# Reading a nanobody's interface with a Flavobacterium TonB-like protein

The target, a TonB-like protein from Flavobacterium: MKKNLLLFIFLISSISTIAQKTIEYNGEKINSLDENNNQTGIWKLFDEKNNVLISCEFKGGKLIGDTKFYKNSMLIASFNNDDKLEIYKDSKTIICNYYRKEDNSQTLIDTKGKELDSDVIKYYAQAAEVMPMFYGGVSKLYEFIGNNFNSSGNKGKLKIQFYIDPKGFATQVEIKESTNPKLNDEAIRVMNLLPRWQPAHQGGAFVKCPYIIPITIN

The starting binder, a nanobody: QVQLVESGGGSVQAGGSLRLSCAASGQDFLINAVGWFRQAPGKEREGVAALGTLSGFTYYADSVKGRFTVSLDNAKNTVYLQMNSLKPEDTALYYCAASFRPLLSGLLVNKVDYWGQGTQVTVSA

The binder's first loop, CDR1, begins beside target Pro210. CDR2 pairs its backbone with the strand carrying target Gln106, CDR3 reaches target Ala125, Glu129 and Met131, and the framework meets target Ser118.

Numbering is sequential along each chain, without antibody conventions. All structures and effects here come from computation, not experiment. Each variant is built on, and compared with, the best design so far.

## 1. Positions 30, 57 and 104

What do aspartate in place of Leu30, tyrosine in place of Phe57 and tyrosine in place of Leu104 do to affinity?

Prediction: They reduce it greatly. No reliable pose emerges. Leu30 originally rests against target Gln161, Tyr163 and Pro210, where burying a charge could be costly, but all three loops change together.

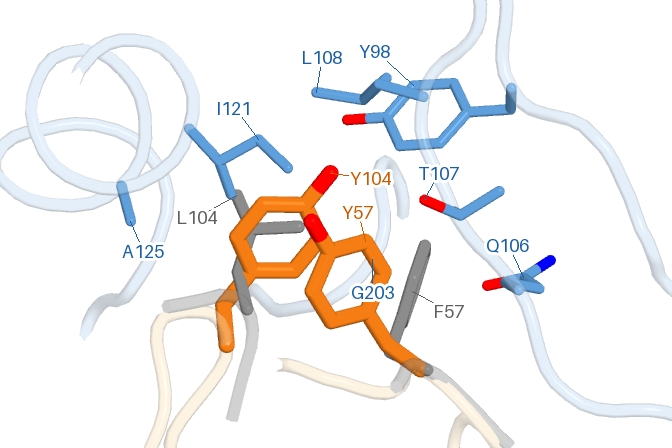
Tyrosines in place of Phe57 and Leu104 near target Tyr98 and Ala125, with old side chains gray, new ones orange and target residues blue. Only one of the repeated predictions is pictured each time, with dashes for its possible hydrogen bonds; the text follows the consensus of the predictions, so the two can differ.

## 2. Positions 30 and 101

What do tryptophan in place of Leu30 and glycine in place of Arg101 do to binding?

Prediction: They strengthen it greatly, and both are kept. The pose shifts. Trp30 lies against target Pro210 and Ile212, a nonpolar surface suited to a broad ring, while Gly101 gives up most of arginine's contact with target Met131. In CDR1, Gln27 and Asp28 now engage target Lys159, and Phe29 meets target Pro214. Neither swap is tested alone.

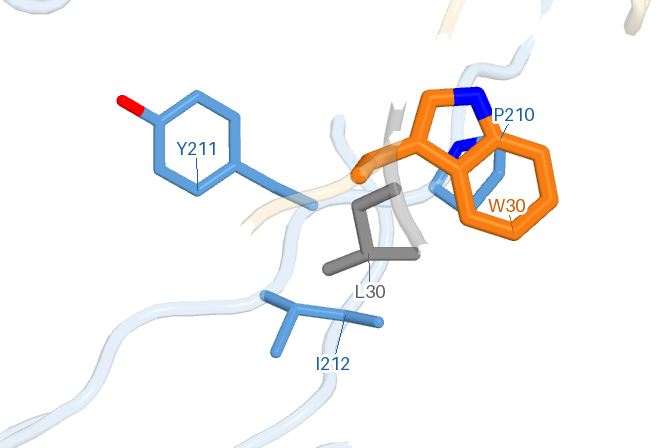
Tryptophan in place of Leu30 near target Pro210 and Ile212, with the old binder laid onto the new pose.

## 3. Positions 29 and 101

Do leucine in place of Phe29 and serine in place of Gly101 weaken or strengthen binding?

Prediction: They weaken it sharply. Leu29 only grazes target Pro214, where the ring sat snugly, and Gln27 loses its backbone hydrogen bond to target Lys159. Position 101 still just brushes target Met131, so the missing ring is the likelier cause.

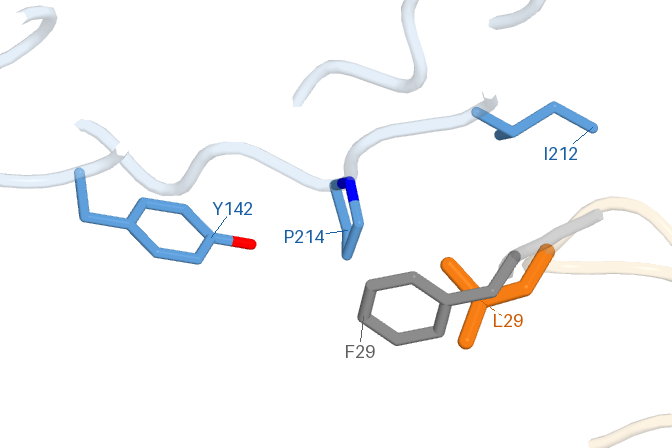
Leucine in place of Phe29 near target Ile212 and Pro214.

## 4. Positions 30, 57 and 102

Is the variant with phenylalanine in place of Trp30, leucine in place of Phe57 and asparagine in place of Pro102 an improvement?

Prediction: No, a regression. Phe30 keeps tryptophan's partners, and Asn102 adds hydrogen bonds to the target backbone. But CDR2's Phe57 was nestled among target Tyr98, Gln106, Thr107, Leu108, Ile121 and Glu129, and leucine retains only Thr107, probably underfilling that pocket.

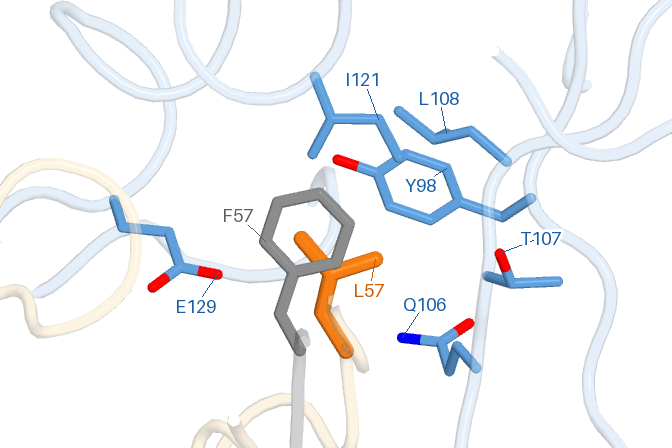
Leucine in place of Phe57 near target Tyr98, Thr107 and Ile121.

## 5. Positions 30, 109 and 111

How does affinity respond to leucine in place of Trp30, isoleucine in place of Val109 and asparagine in place of Lys111?

Prediction: It drops steeply. Leu30 still reaches target Pro210 and Ile212, but its neighbours release target Lys159 and Pro214. Positions 109 and 111, in CDR3, have no lasting target contact before or after, which suggests that tryptophan holds CDR1 in position.

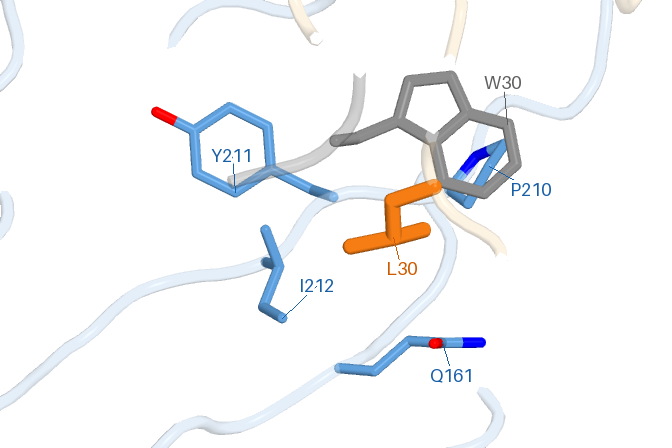
Leucine in place of Trp30 near target Gln161, Pro210 and Ile212.

## 6. Positions 29 and 103

What do proline in place of Phe29 and glycine in place of Leu103 do to binding?

Prediction: They weaken it greatly. Pro29 loses the contact with target Pro214, again hinting that a ring of phenylalanine's reach belongs here. CDR3's position 103 skims target Glu129 either way, although glycine may loosen the loop.

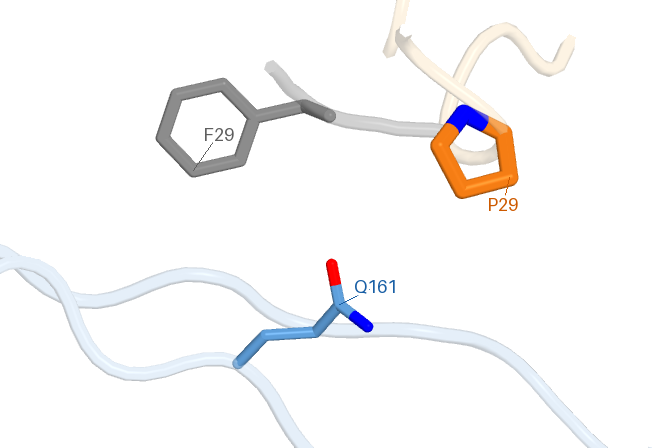
Proline in place of Phe29 near target Gln161, with the old binder laid onto the new pose.

## 7. Positions 27, 30 and 55

Do aspartate in place of Gln27, phenylalanine in place of Trp30 and leucine in place of Ser55 weaken or strengthen binding?

Prediction: They weaken it severely. The complex cannot be modelled with confidence, so any cause is tentative. CDR2's Ser55 had a hydrogen bond to target Glu129 that leucine's side chain cannot supply.

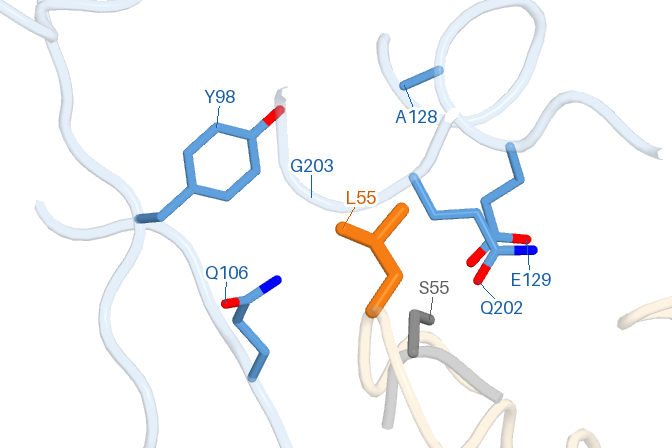
Leucine in place of Ser55 near target Gln106, Glu129 and Gln202.

## 8. Positions 30, 32 and 57

Do phenylalanine in place of Trp30, leucine in place of Asn32 and arginine in place of Phe57 improve binding?

Prediction: No, they are a large regression. Again the pose is uncertain. Leucine cannot reproduce Asn32's hydrogen bond to target Gln202, and arginine would bring charge into Phe57's partly nonpolar pocket. Either might contribute.

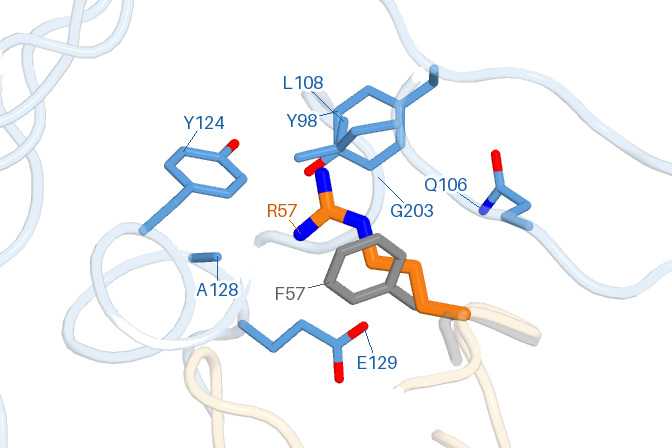
Arginine in place of Phe57 near target Tyr98 and Leu108, with the variant laid onto the earlier pose.

## 9. Positions 54 and 56

What happens to affinity with phenylalanine in place of Leu54 and serine in place of Gly56, both in CDR2?

Prediction: It falls sharply. Phe54 adds target Lys208 to leucine's partners, Cys209 and Pro210, and Ser56 preserves the backbone pairing with target Gln106. Yet hydrogen bonds to target Glu129 and Ser118 disappear elsewhere, perhaps because the added bulk displaces the binder.

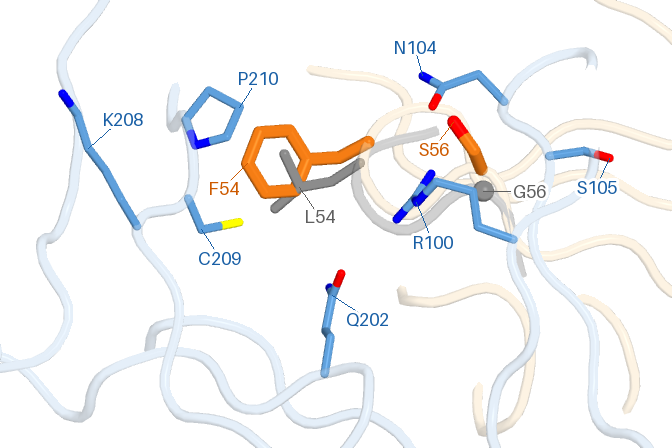
Phenylalanine in place of Leu54 and serine in place of Gly56 near target Cys209, Pro210 and Ser105.

## 10. Positions 27, 54 and 104

What do tyrosine in place of Gln27, glutamate in place of Leu54 and aspartate in place of Leu104 do to binding?

Prediction: They weaken it greatly. Tyr27 leaves target Lys159, Glu54 leaves target Cys209 and Pro210, and Asp104 scarcely reaches the helix around target Ala125. Carboxylates are plausibly poor substitutes for leucine's nonpolar contacts.

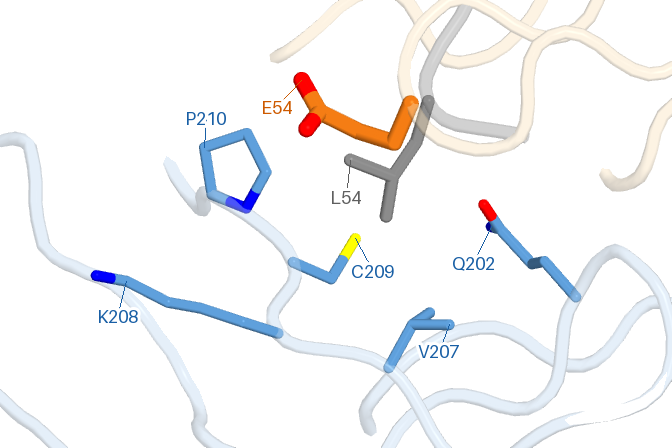
Glutamate in place of Leu54 near target Lys208, Cys209 and Pro210.

## 11. Positions 100, 104 and 111

Do leucine in place of Phe100, serine in place of Leu104 and glycine in place of Lys111 weaken or strengthen binding?

Prediction: They strengthen it, and all three CDR3 swaps are kept. Leu100 and Gly111 make no stable target contact. Ser104 retains target Ala125 but gives up Lys122 and Gln126, while binder Leu107 takes over Lys122 and Leu54 gains target Gln202. Smaller side chains may let the loop settle, though the contacts leave the gain largely unexplained.

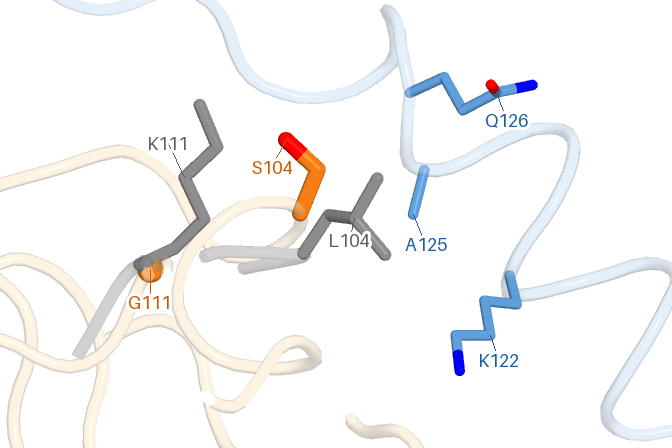
Serine in place of Leu104 and glycine in place of Lys111, with target Lys122, Ala125 and Gln126.

## 12. Positions 56 and 108

Is the variant with serine in place of Gly56 and serine in place of Leu108 an improvement?

Prediction: No, it is about level, so neither swap is kept. Ser56 maintains the pairing with target Gln106, and CDR3's position 108 loses only a glancing contact with target Lys122. Serine's apparent tolerance at 56 points toward Phe54 as the problem in variant 9.

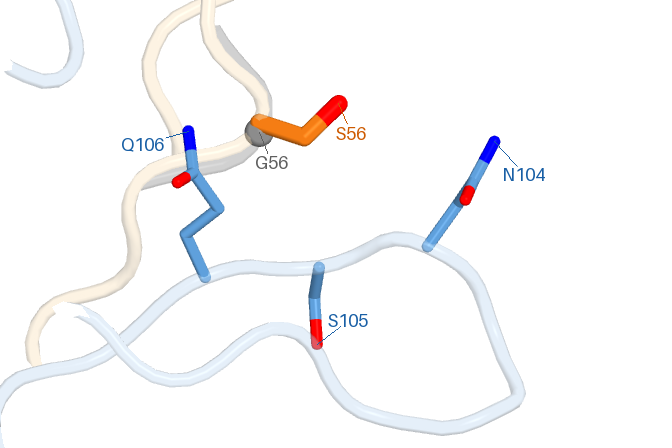
Serine in place of Gly56 near target Ser105 and Gln106.

## 13. Positions 51 and 102

What do phenylalanine in place of Leu51 and valine in place of Pro102 do to affinity?

Prediction: They reduce it greatly. CDR2's Phe51 presses closer to target Ser105, and Val102 keeps proline's partners, target Glu129 and Met131. Binder Leu54 slips off target Pro210, but the contacts hardly explain so large a drop. Proline's rigidity may matter.

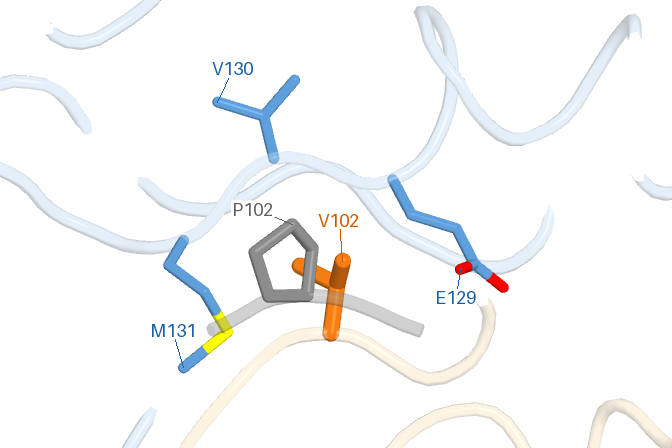
Valine in place of Pro102 near target Glu129 and Met131.

## 14. Positions 58 and 103

What do tyrosine in place of Thr58 and arginine in place of Leu103 do to binding?

Prediction: Nothing notable, and neither is kept. CDR2's Tyr58 preserves the backbone pairing with target Gln106, trading threonine's side-chain hydrogen bond for packing against target Lys101, Ser105 and Thr107. Arg103 stays peripheral. Gains and losses may cancel.

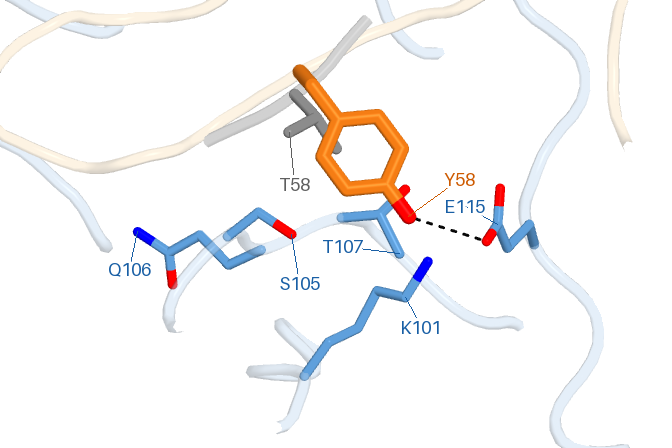
Tyrosine in place of Thr58 near target Lys101, Gln106 and Thr107.

## 15. Positions 55 and 102

Do asparagine in place of Ser55 and alanine in place of Pro102 weaken or strengthen binding?

Prediction: They weaken it sharply. Asn55 adds hydrogen bonds to target Gln106 and Gln202 but loses target Glu129. Ala102 lets go of target Glu129 and Met131, and CDR3 loses contacts with the helix. The new bonds apparently cannot compensate.

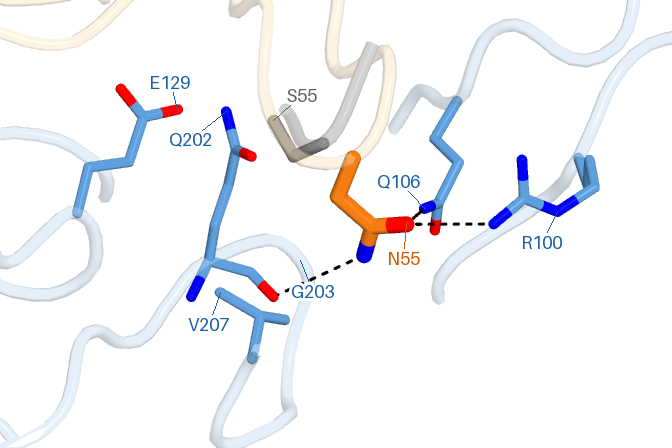
Asparagine in place of Ser55 near target Gln106, Glu129 and Gln202.

## 16. Positions 56, 103 and 104

Do lysine in place of Gly56, lysine in place of Leu103 and tyrosine in place of Ser104 improve binding?

Prediction: No, they are a large regression. Lys56 keeps the pairing with target Gln106, but Lys103 and Tyr104 find no lasting partner, and binder Leu107 leaves target Lys122. Tyrosine may be too bulky for serine's spot beside target Ala125.

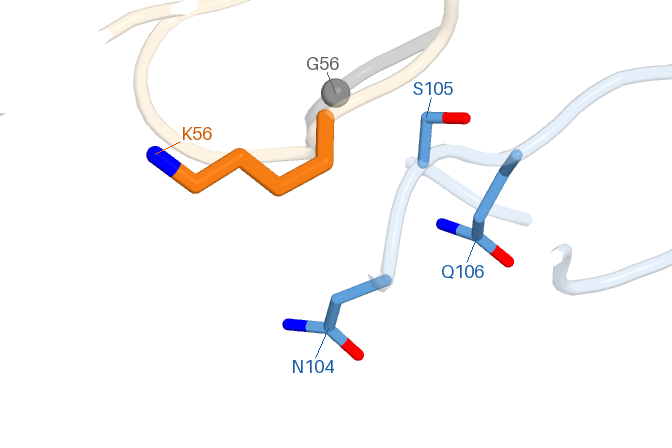
Lysine in place of Gly56 near target Asn104, Ser105 and Gln106.

## 17. Positions 28, 54 and 55

How does affinity respond to serine in place of Asp28, methionine in place of Leu54 and aspartate in place of Ser55?

Prediction: It drops steeply. No dependable pose is found. Serine cannot form Asp28's salt bridge with target Lys159, and Asp55 would face the like-charged target Glu129, so both are suspects.

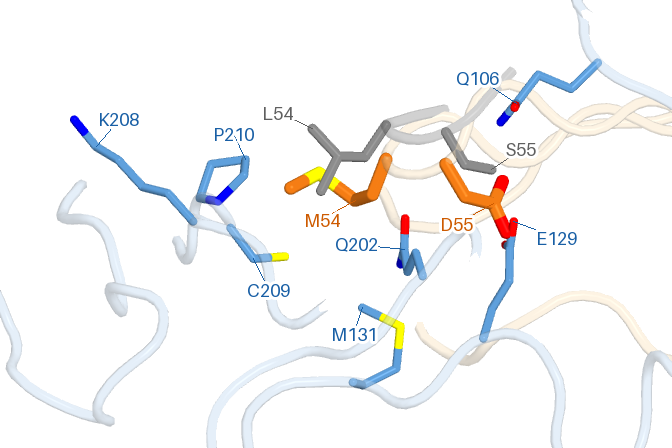
Aspartate in place of Ser55 and methionine in place of Leu54 near target Glu129 and Pro210, with the variant laid onto the earlier pose.

## The resulting design

Variant 11 is the best overall, carrying Trp30, Leu100, Gly101, Ser104 and Gly111. Its interface is confidently modelled, and it is predicted to bind far better than the start.

Its sequence: QVQLVESGGGSVQAGGSLRLSCAASGQDFWINAVGWFRQAPGKEREGVAALGTLSGFTYYADSVKGRFTVSLDNAKNTVYLQMNSLKPEDTALYYCAASLGPLSSGLLVNGVDYWGQGTQVTVSA

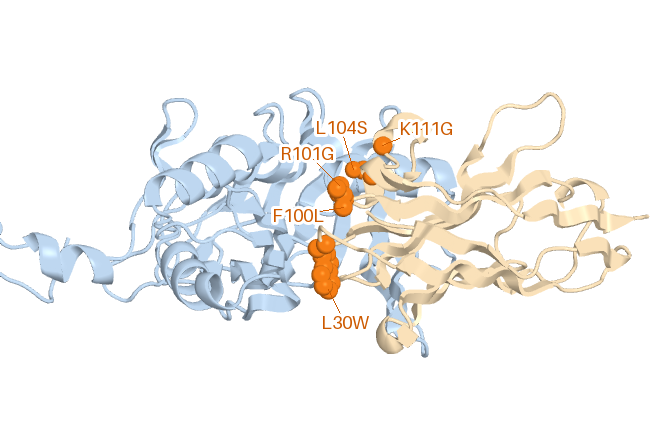
The final complex, target pale blue and binder pale orange, with side chains that differ from the start as orange spheres.

## What this target wants

With swaps always tested in groups, single-position preferences remain inferences. In CDR1, the predictions favor aromatic Phe29 and Trp30 along target Pro210, Ile212 and Pro214, with acidic Asp28 facing target Lys159.

In CDR2, they favor medium-sized, nonpolar Leu54, a small hydroxyl at 55 toward target Glu129, and Phe57's ring in the pocket by target Tyr98 and Ile121. Positions 56 and 58 pair with target Gln106 through their backbones and seem more permissive.

In CDR3, they favor Pro102 against target Glu129 and Met131, with small residues at 101 and 104. They argue against shrinking the aromatic anchors, enlarging 54 or 55, and placing charge at 30, 54, 55 or 57.